Scientist: A lone phenylalanine sits among the valines, leucine and other side chains of this site on bL21, a protein of the bacterial large ribosomal subunit.

The target sequence is: MIAVIRTGGKQYKVAEGDKIKVEKLALEAGSTLKLETLFVGDEKSVEVGMPVLEKAAVEAKILSHGRHDKVKGIKHKPKKRYLVRFGHRQPFTELEITKISA

The starting minibinder is: GRLMVLRQFRRAIRAYRRNIRRLKRRYRRRPSLKLRKIIKHLENMLQMLENQRQKFKNGEDPDERRNREIIEIALKAMDVLVGIA

Structure prediction before any mutation:
Amino acid sequence: MIAVIRTGGKQYKVAEGDKIKVEKLALEAGSTLKLETLFVGDEKSVEVGMPVLEKAAVEAKILSHGRHDKVKGIKHKPKKRYLVRFGHRQPFTELEITKISA
Amino acid sequence: GRLMVLRQFRRAIRAYRRNIRRLKRRYRRRPSLKLRKIIKHLENMLQMLENQRQKFKNGEDPDERRNREIIEIALKAMDVLVGIA
Repeated sequence: MIAVIRTGGKQYKVAEGDKIKVEKLALEAGSTLKLETLFVGDEKSVEVGMPVLEKAAVEAKILSHGRHDKVKGIKHKPKKRYLVRFGHRQPFTELEITKISA
Repeated sequence: GRLMVLRQFRRAIRAYRRNIRRLKRRYRRRPSLKLRKIIKHLENMLQMLENQRQKFKNGEDPDERRNREIIEIALKAMDVLVGIA
């Protein structure tokens, strides 16, 4: 059984047991949550949201919070006599998908 | 805009039709119950998408953001179903 969930303005295709990194959530590690579900399906049945599937239950557990590796880039300012390097580490939350039911 | 959403509907509908044709050709060569069920789910989804396009076009469900989301979900659902096949 596979679901499509939405969090942080992004959609993720998941199965039970999957681990995904999403936009940081303000919840403690070890917490559980229900994810906004847009689609649930397998070969037997398909349920699709218009756009949200209210009856579906996709549950996840917060595993950890972290930051991605630095995004490497060079911003060059023609009027200035220096090279600016941007290091940005996007915050994330790692989730484990614990349950998918429709 | 409205024309952009209509273009997105057209693109999604064409993608569904292509994948249904491809899976039907595969089914004719090697029939299976699993593949038959997946094709049926895709046909049902295509019908839903065509109906939604009509509702958007005729003003019954005119919200552009809502319809773009529905199209995006339909495309992801297609990817899931094709991957299961």

How do they meet?

Colleague: That phenylalanine, target F39, lies on a largely hydrophobic face of strands, with E43 in one nearby loop and M50 and P51 in another. The binder lays its second and third helices across this surface. Every structure and binding effect here comes from calculation rather than experiment. Each candidate is compared with its parent, the best design so far.

Scientist: Is I38→K with A77→W something I'd regret ordering?

Colleague: Probably; predicted binding gets far worse. In the parent, binder I38 touches target E43, and binder A77 sits against target F39. The candidate has no reliable pose. Tryptophan may be too bulky for alanine's space, but either swap could be responsible.

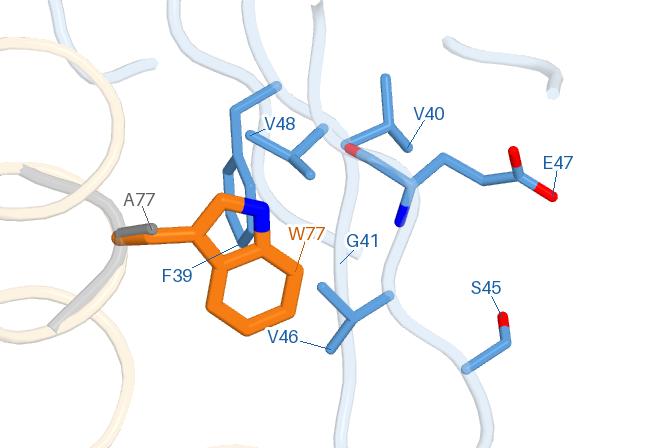
Binder A77→W overlaid on the parent's pose near target F39, V46 and V48, with the old side chain gray, the new one orange and target residues blue. Only one of the repeated predictions is pictured each time, with dashes for its possible hydrogen bonds; the discussion ignores those that don't recur across predictions.

Scientist: What happens to binding when the binder carries K34→Y and H41→L?

Colleague: It is predicted to deteriorate sharply. On helix 2, the parent's K34 touches target E43, while its H41 hydrogen-bonds to that residue's backbone and rests on target S45 and V46. Leucine cannot make that bond, a plausible cause, though this candidate can't be placed well enough to check.

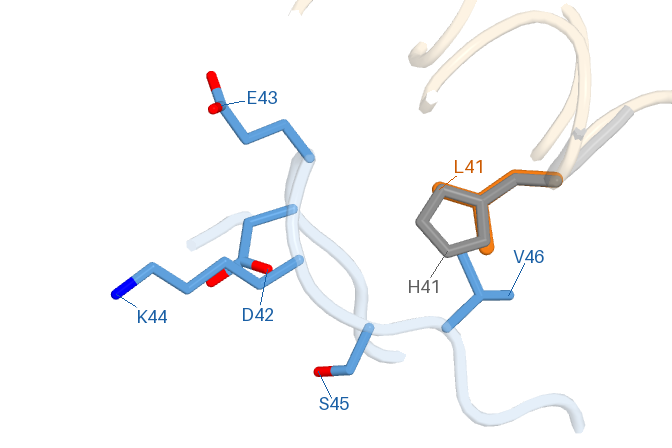
Binder H41→L overlaid on the parent's pose beside target E43, S45 and V46.

Scientist: How does M45→F look for binding?

Colleague: Poor; modelled binding falls a long way. Binder M45, on helix 2, leans on target V48, and with phenylalanine no dependable arrangement emerges. A rigid ring presumably can't fit where the flexible methionine does.

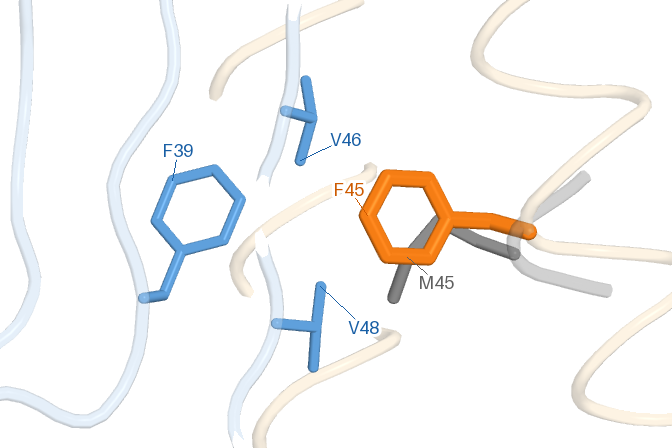
Binder M45→F with target F39, V46 and V48.

Scientist: Would I regret ordering A74→F?

Colleague: No, predicted binding improves greatly. Binder A74, on helix 3, has no steady contact, whereas phenylalanine reaches target V48 and M50. Binder M48, I70 and L81 also gain contacts with target V48, P51 and F39, respectively. The ring seems to fill a hydrophobic gap and help both helices settle. This becomes the parent.

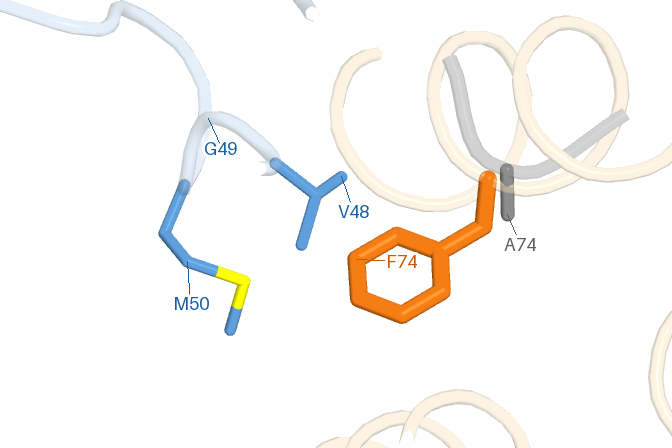
Binder A74→F with target V48, G49 and M50.

Scientist: What happens with I73→Q and V80→I?

Colleague: Computed binding drops steeply. In the parent, I73 covers target L38 and P51, and V80 nestles among target I2, K13 and F39. The new pose is too uncertain to read. Glutamine may be too polar for its patch, or isoleucine too large for its space.

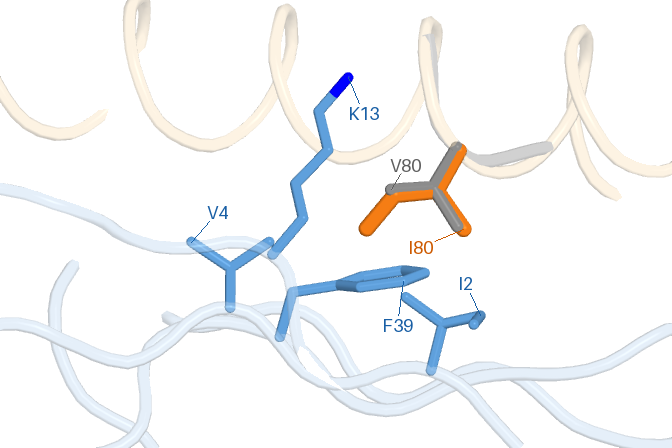
Binder V80→I overlaid on the parent's pose among target I2, V4, K13 and F39.

Scientist: How do K37→R and I73→V look?

Colleague: Promising: predicted binding improves. On helix 2, arginine keeps the lysine's contact with target E43 and adds a salt bridge to it. The smaller valine still reaches target L38 and P51, and binder E69 picks up P51 too. Charge pairing or an easier fit could explain the gain, and both swaps go into the new parent.

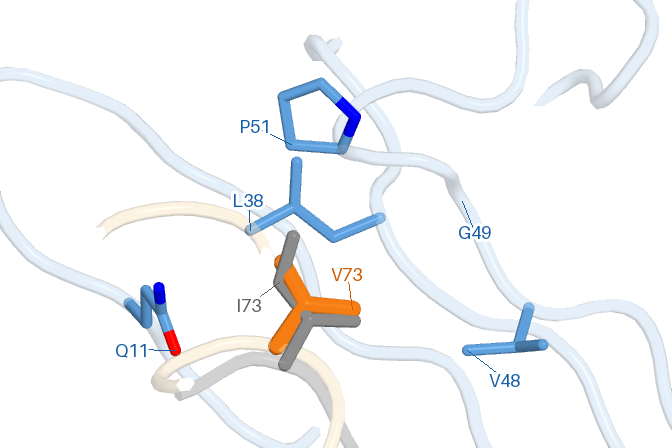
Binder I73→V with target L38, G49 and P51.

Scientist: Is R66→F with A77→E an order I'd regret?

Colleague: Probably; binding is expected to be much weaker, and no convincing complex forms in the model. The parent's R66 hydrogen-bonds to the backbone of target M50, which a phenylalanine side chain cannot do. Glutamate would also put a charge where binder A77 meets target F39. Either could be costly.

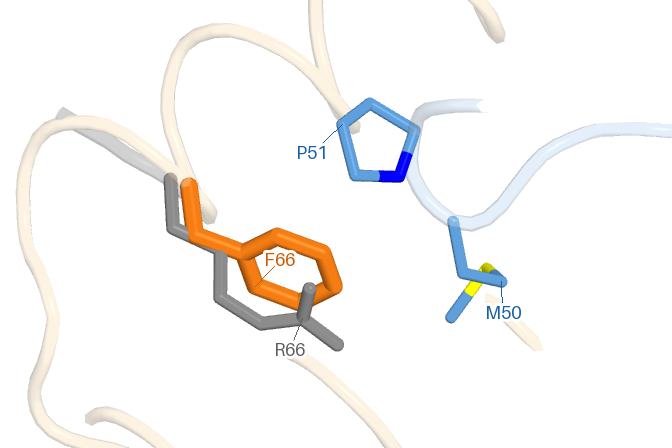
Binder R66→F overlaid on the parent's pose near target M50 and P51.

Scientist: What happens when the binder carries V73→W and I84→K?

Colleague: Predicted binding deteriorates badly. Binder V73 normally meets target L38 and P51, and binder I84 lies against target D42. Lysine beside an aspartate sounds reasonable, so I suspect the tryptophan's bulk, but with paired swaps and no trustworthy pose, that is a guess.

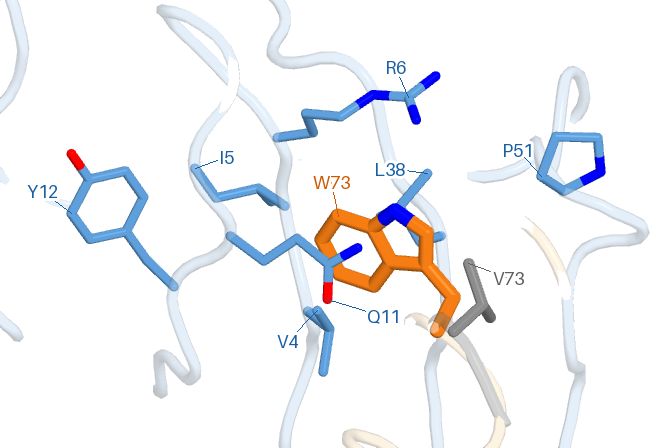
Binder V73→W overlaid on the parent's pose near target R6, Q11, L38 and P51.

Scientist: How does F74→W with A77→L look?

Colleague: Poor; computed binding is far worse. Tryptophan keeps the phenylalanine's contacts with target V48 and M50 and adds a hydrogen bond to the backbone of G49. Leucine reaches target V4 and V48 as well as F39. But binder V80, L81 and I84 lose target I2, V46 and D42, respectively. The extra bulk may lever the end of helix 3 away, outweighing the local gains.

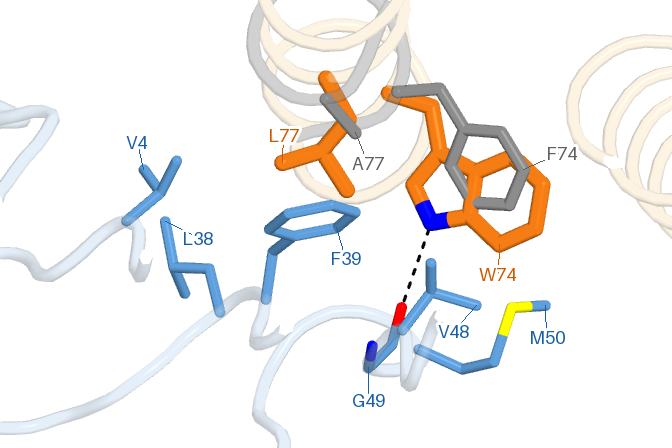
Binder F74→W and A77→L with target V4, F39, V48, G49 and M50.

Scientist: Would I regret R37→S with K76→H?

Colleague: Not really; predicted binding is about the same. Serine trades the arginine's packing and salt bridge with target E43 for a hydrogen bond to its backbone. Histidine keeps the lysine's contact with target V4 and adds a hydrogen bond to target Q11. These changes may offset each other, or each may matter little. The parent stays.

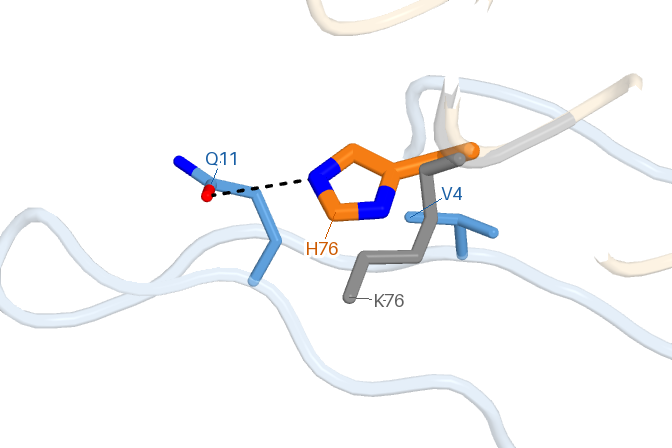
Binder K76→H with target V4 and Q11.

Scientist: What does I70→F do to binding?

Colleague: It weakens in the model. Binder I70 spans target M50 and P51, while phenylalanine touches only M50. Binder Q52 and R66 lose their hold on target M50, and binder E69 comes off target P51. New contacts elsewhere, with target F39, Q11 and E43, apparently don't compensate. The ring probably disturbs the fit around the methionine's loop.

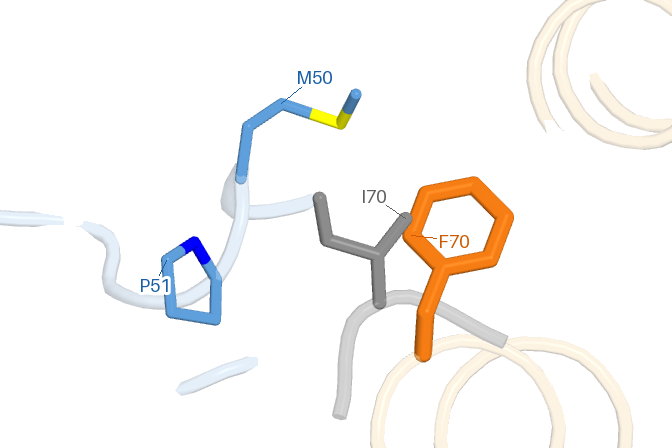
Binder I70→F with target M50 and P51.

Scientist: How do M45→L and I84→M look?

Colleague: Unremarkable, with predicted binding essentially unchanged. Leucine keeps target V48 and adds V46, while methionine keeps target D42 and adds I2. Binder R37 also reaches target K44. Both positions seem to accept a similar nonpolar side chain, but extra contacts need not bring a benefit. Neither swap is kept.

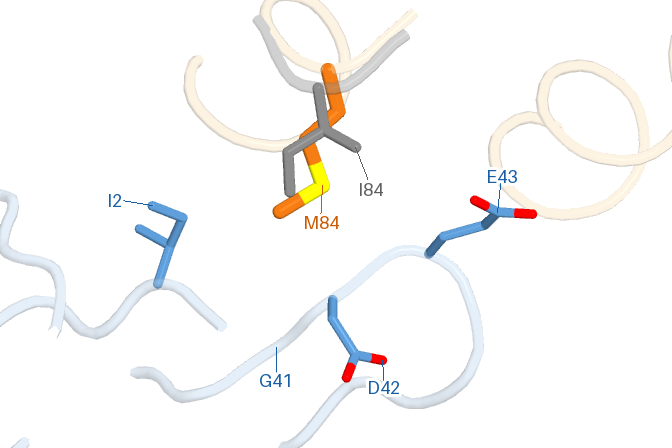
Binder I84→M with target I2, D42 and E43.

Scientist: Is K34→R with V73→M something I'd regret?

Colleague: Not really; modelled binding stays level, so the parent stands. Arginine adds a salt bridge to the existing contact with target E43. Methionine keeps target L38, exchanges P51 for F39 and V48, and makes a backbone hydrogen bond with target Q11. Binder E69 also leaves P51 and meets Q11. It looks like a different but comparable fit.

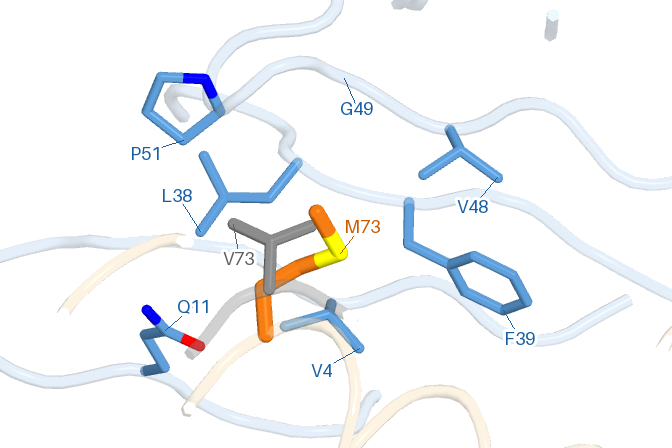
Binder V73→M with target Q11, L38, F39, V48 and P51.

Scientist: What happens with I70→V?

Colleague: Binding is expected to hold steady. Valine touches target M50 and P51 just as isoleucine does, so the extra carbon seems dispensable. The parent keeps I70.

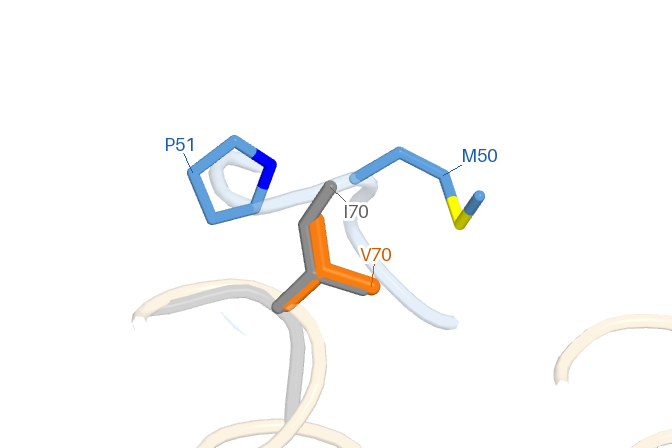
Binder I70→V with target M50 and P51.

Scientist: How does K34→Y with K76→A look?

Colleague: Promising: computed binding improves, and this becomes the parent. Tyrosine still touches target E43, and alanine still touches target V4. Binder H41 gains packing against target E43 and binder V73 against target G49, although binder R37 loses its salt bridge. Shedding the long, charged lysines may let the helices seat better, but neither swap can take sole credit. It also makes H41→L the likelier culprit in the earlier pairing with this tyrosine.

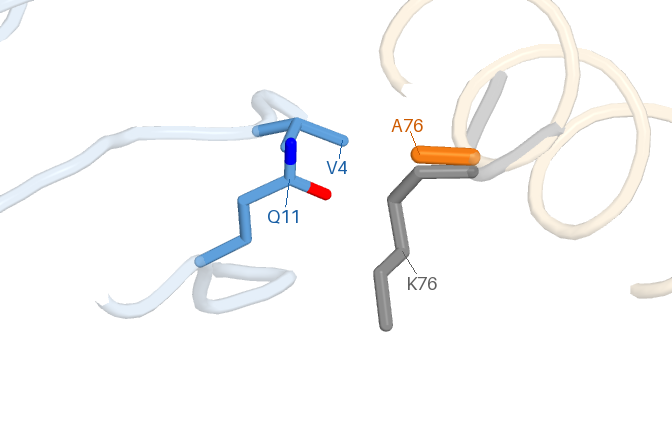
Binder K76→A with target V4 and Q11.

Scientist: Would I regret ordering Y34→G with M45→R?

Colleague: Probably; predicted binding is much worse. Glycine replaces the tyrosine's packing on target E43 with a backbone hydrogen bond. Arginine touches target V46 as well as V48, putting a charge against nonpolar side chains. Binder H41, M48 and A76 lose packing on target E43, V48 and V4, respectively, though binder A77 gains V48. That charge may be to blame, or glycine may loosen helix 2.

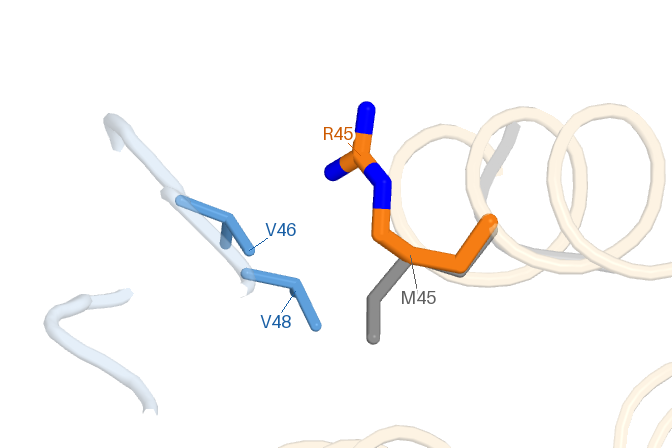
Binder M45→R with target V46 and V48.

Scientist: Which design comes out best overall?

Colleague: The one carrying K34→Y, K37→R, I73→V, A74→F and K76→A. It is predicted to bind far better than the start, and its interface is modelled with confidence.

Its sequence is: GRLMVLRQFRRAIRAYRRNIRRLKRRYRRRPSLYLRRIIKHLENMLQMLENQRQKFKNGEDPDERRNREIIEVFLAAMDVLVGIA

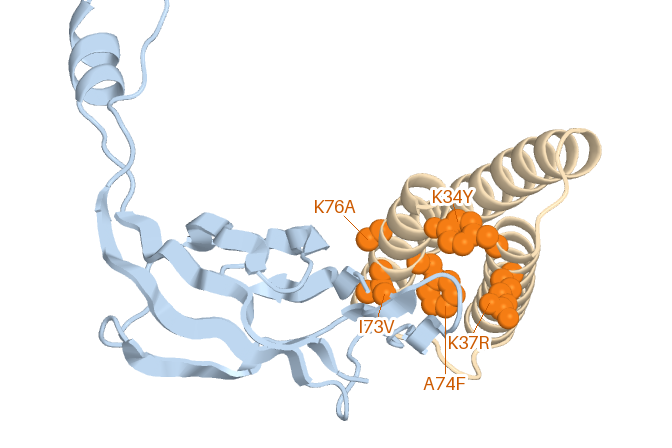
The whole final complex, with the target pale blue, the binder pale orange and side chains that differ from the start as orange spheres.

Scientist: So what does this target want from a binder?

Colleague: The predictions favor closely fitted hydrophobic cover over target L38, F39, V46, V48, M50 and P51. The clearest gain is phenylalanine at binder position 74, against target V48 and M50. Around it, they favor nonpolar binder side chains without rings: methionine or leucine at 45, isoleucine or valine at 70, and valine or methionine at 73. Binder A77, V80 and L81 cover target F39.

At the edges, they favor keeping binder H41 and R66, which hydrogen-bond to the backbone of target E43 and M50, though that evidence comes from paired swaps. Binder E69 pairs with target R6 but is never varied. Binder Y34 and A76 do well together, and a salt bridge to target E43 appears optional.

The predictions argue against phenylalanine at binder 45 or 70. Less certainly, because the swaps come in pairs, they also argue against arginine at 45, glutamine or tryptophan at 73, and enlarging A77. Added bulk seems to pay where there is a gap to fill, and often to cost where the helices already sit close.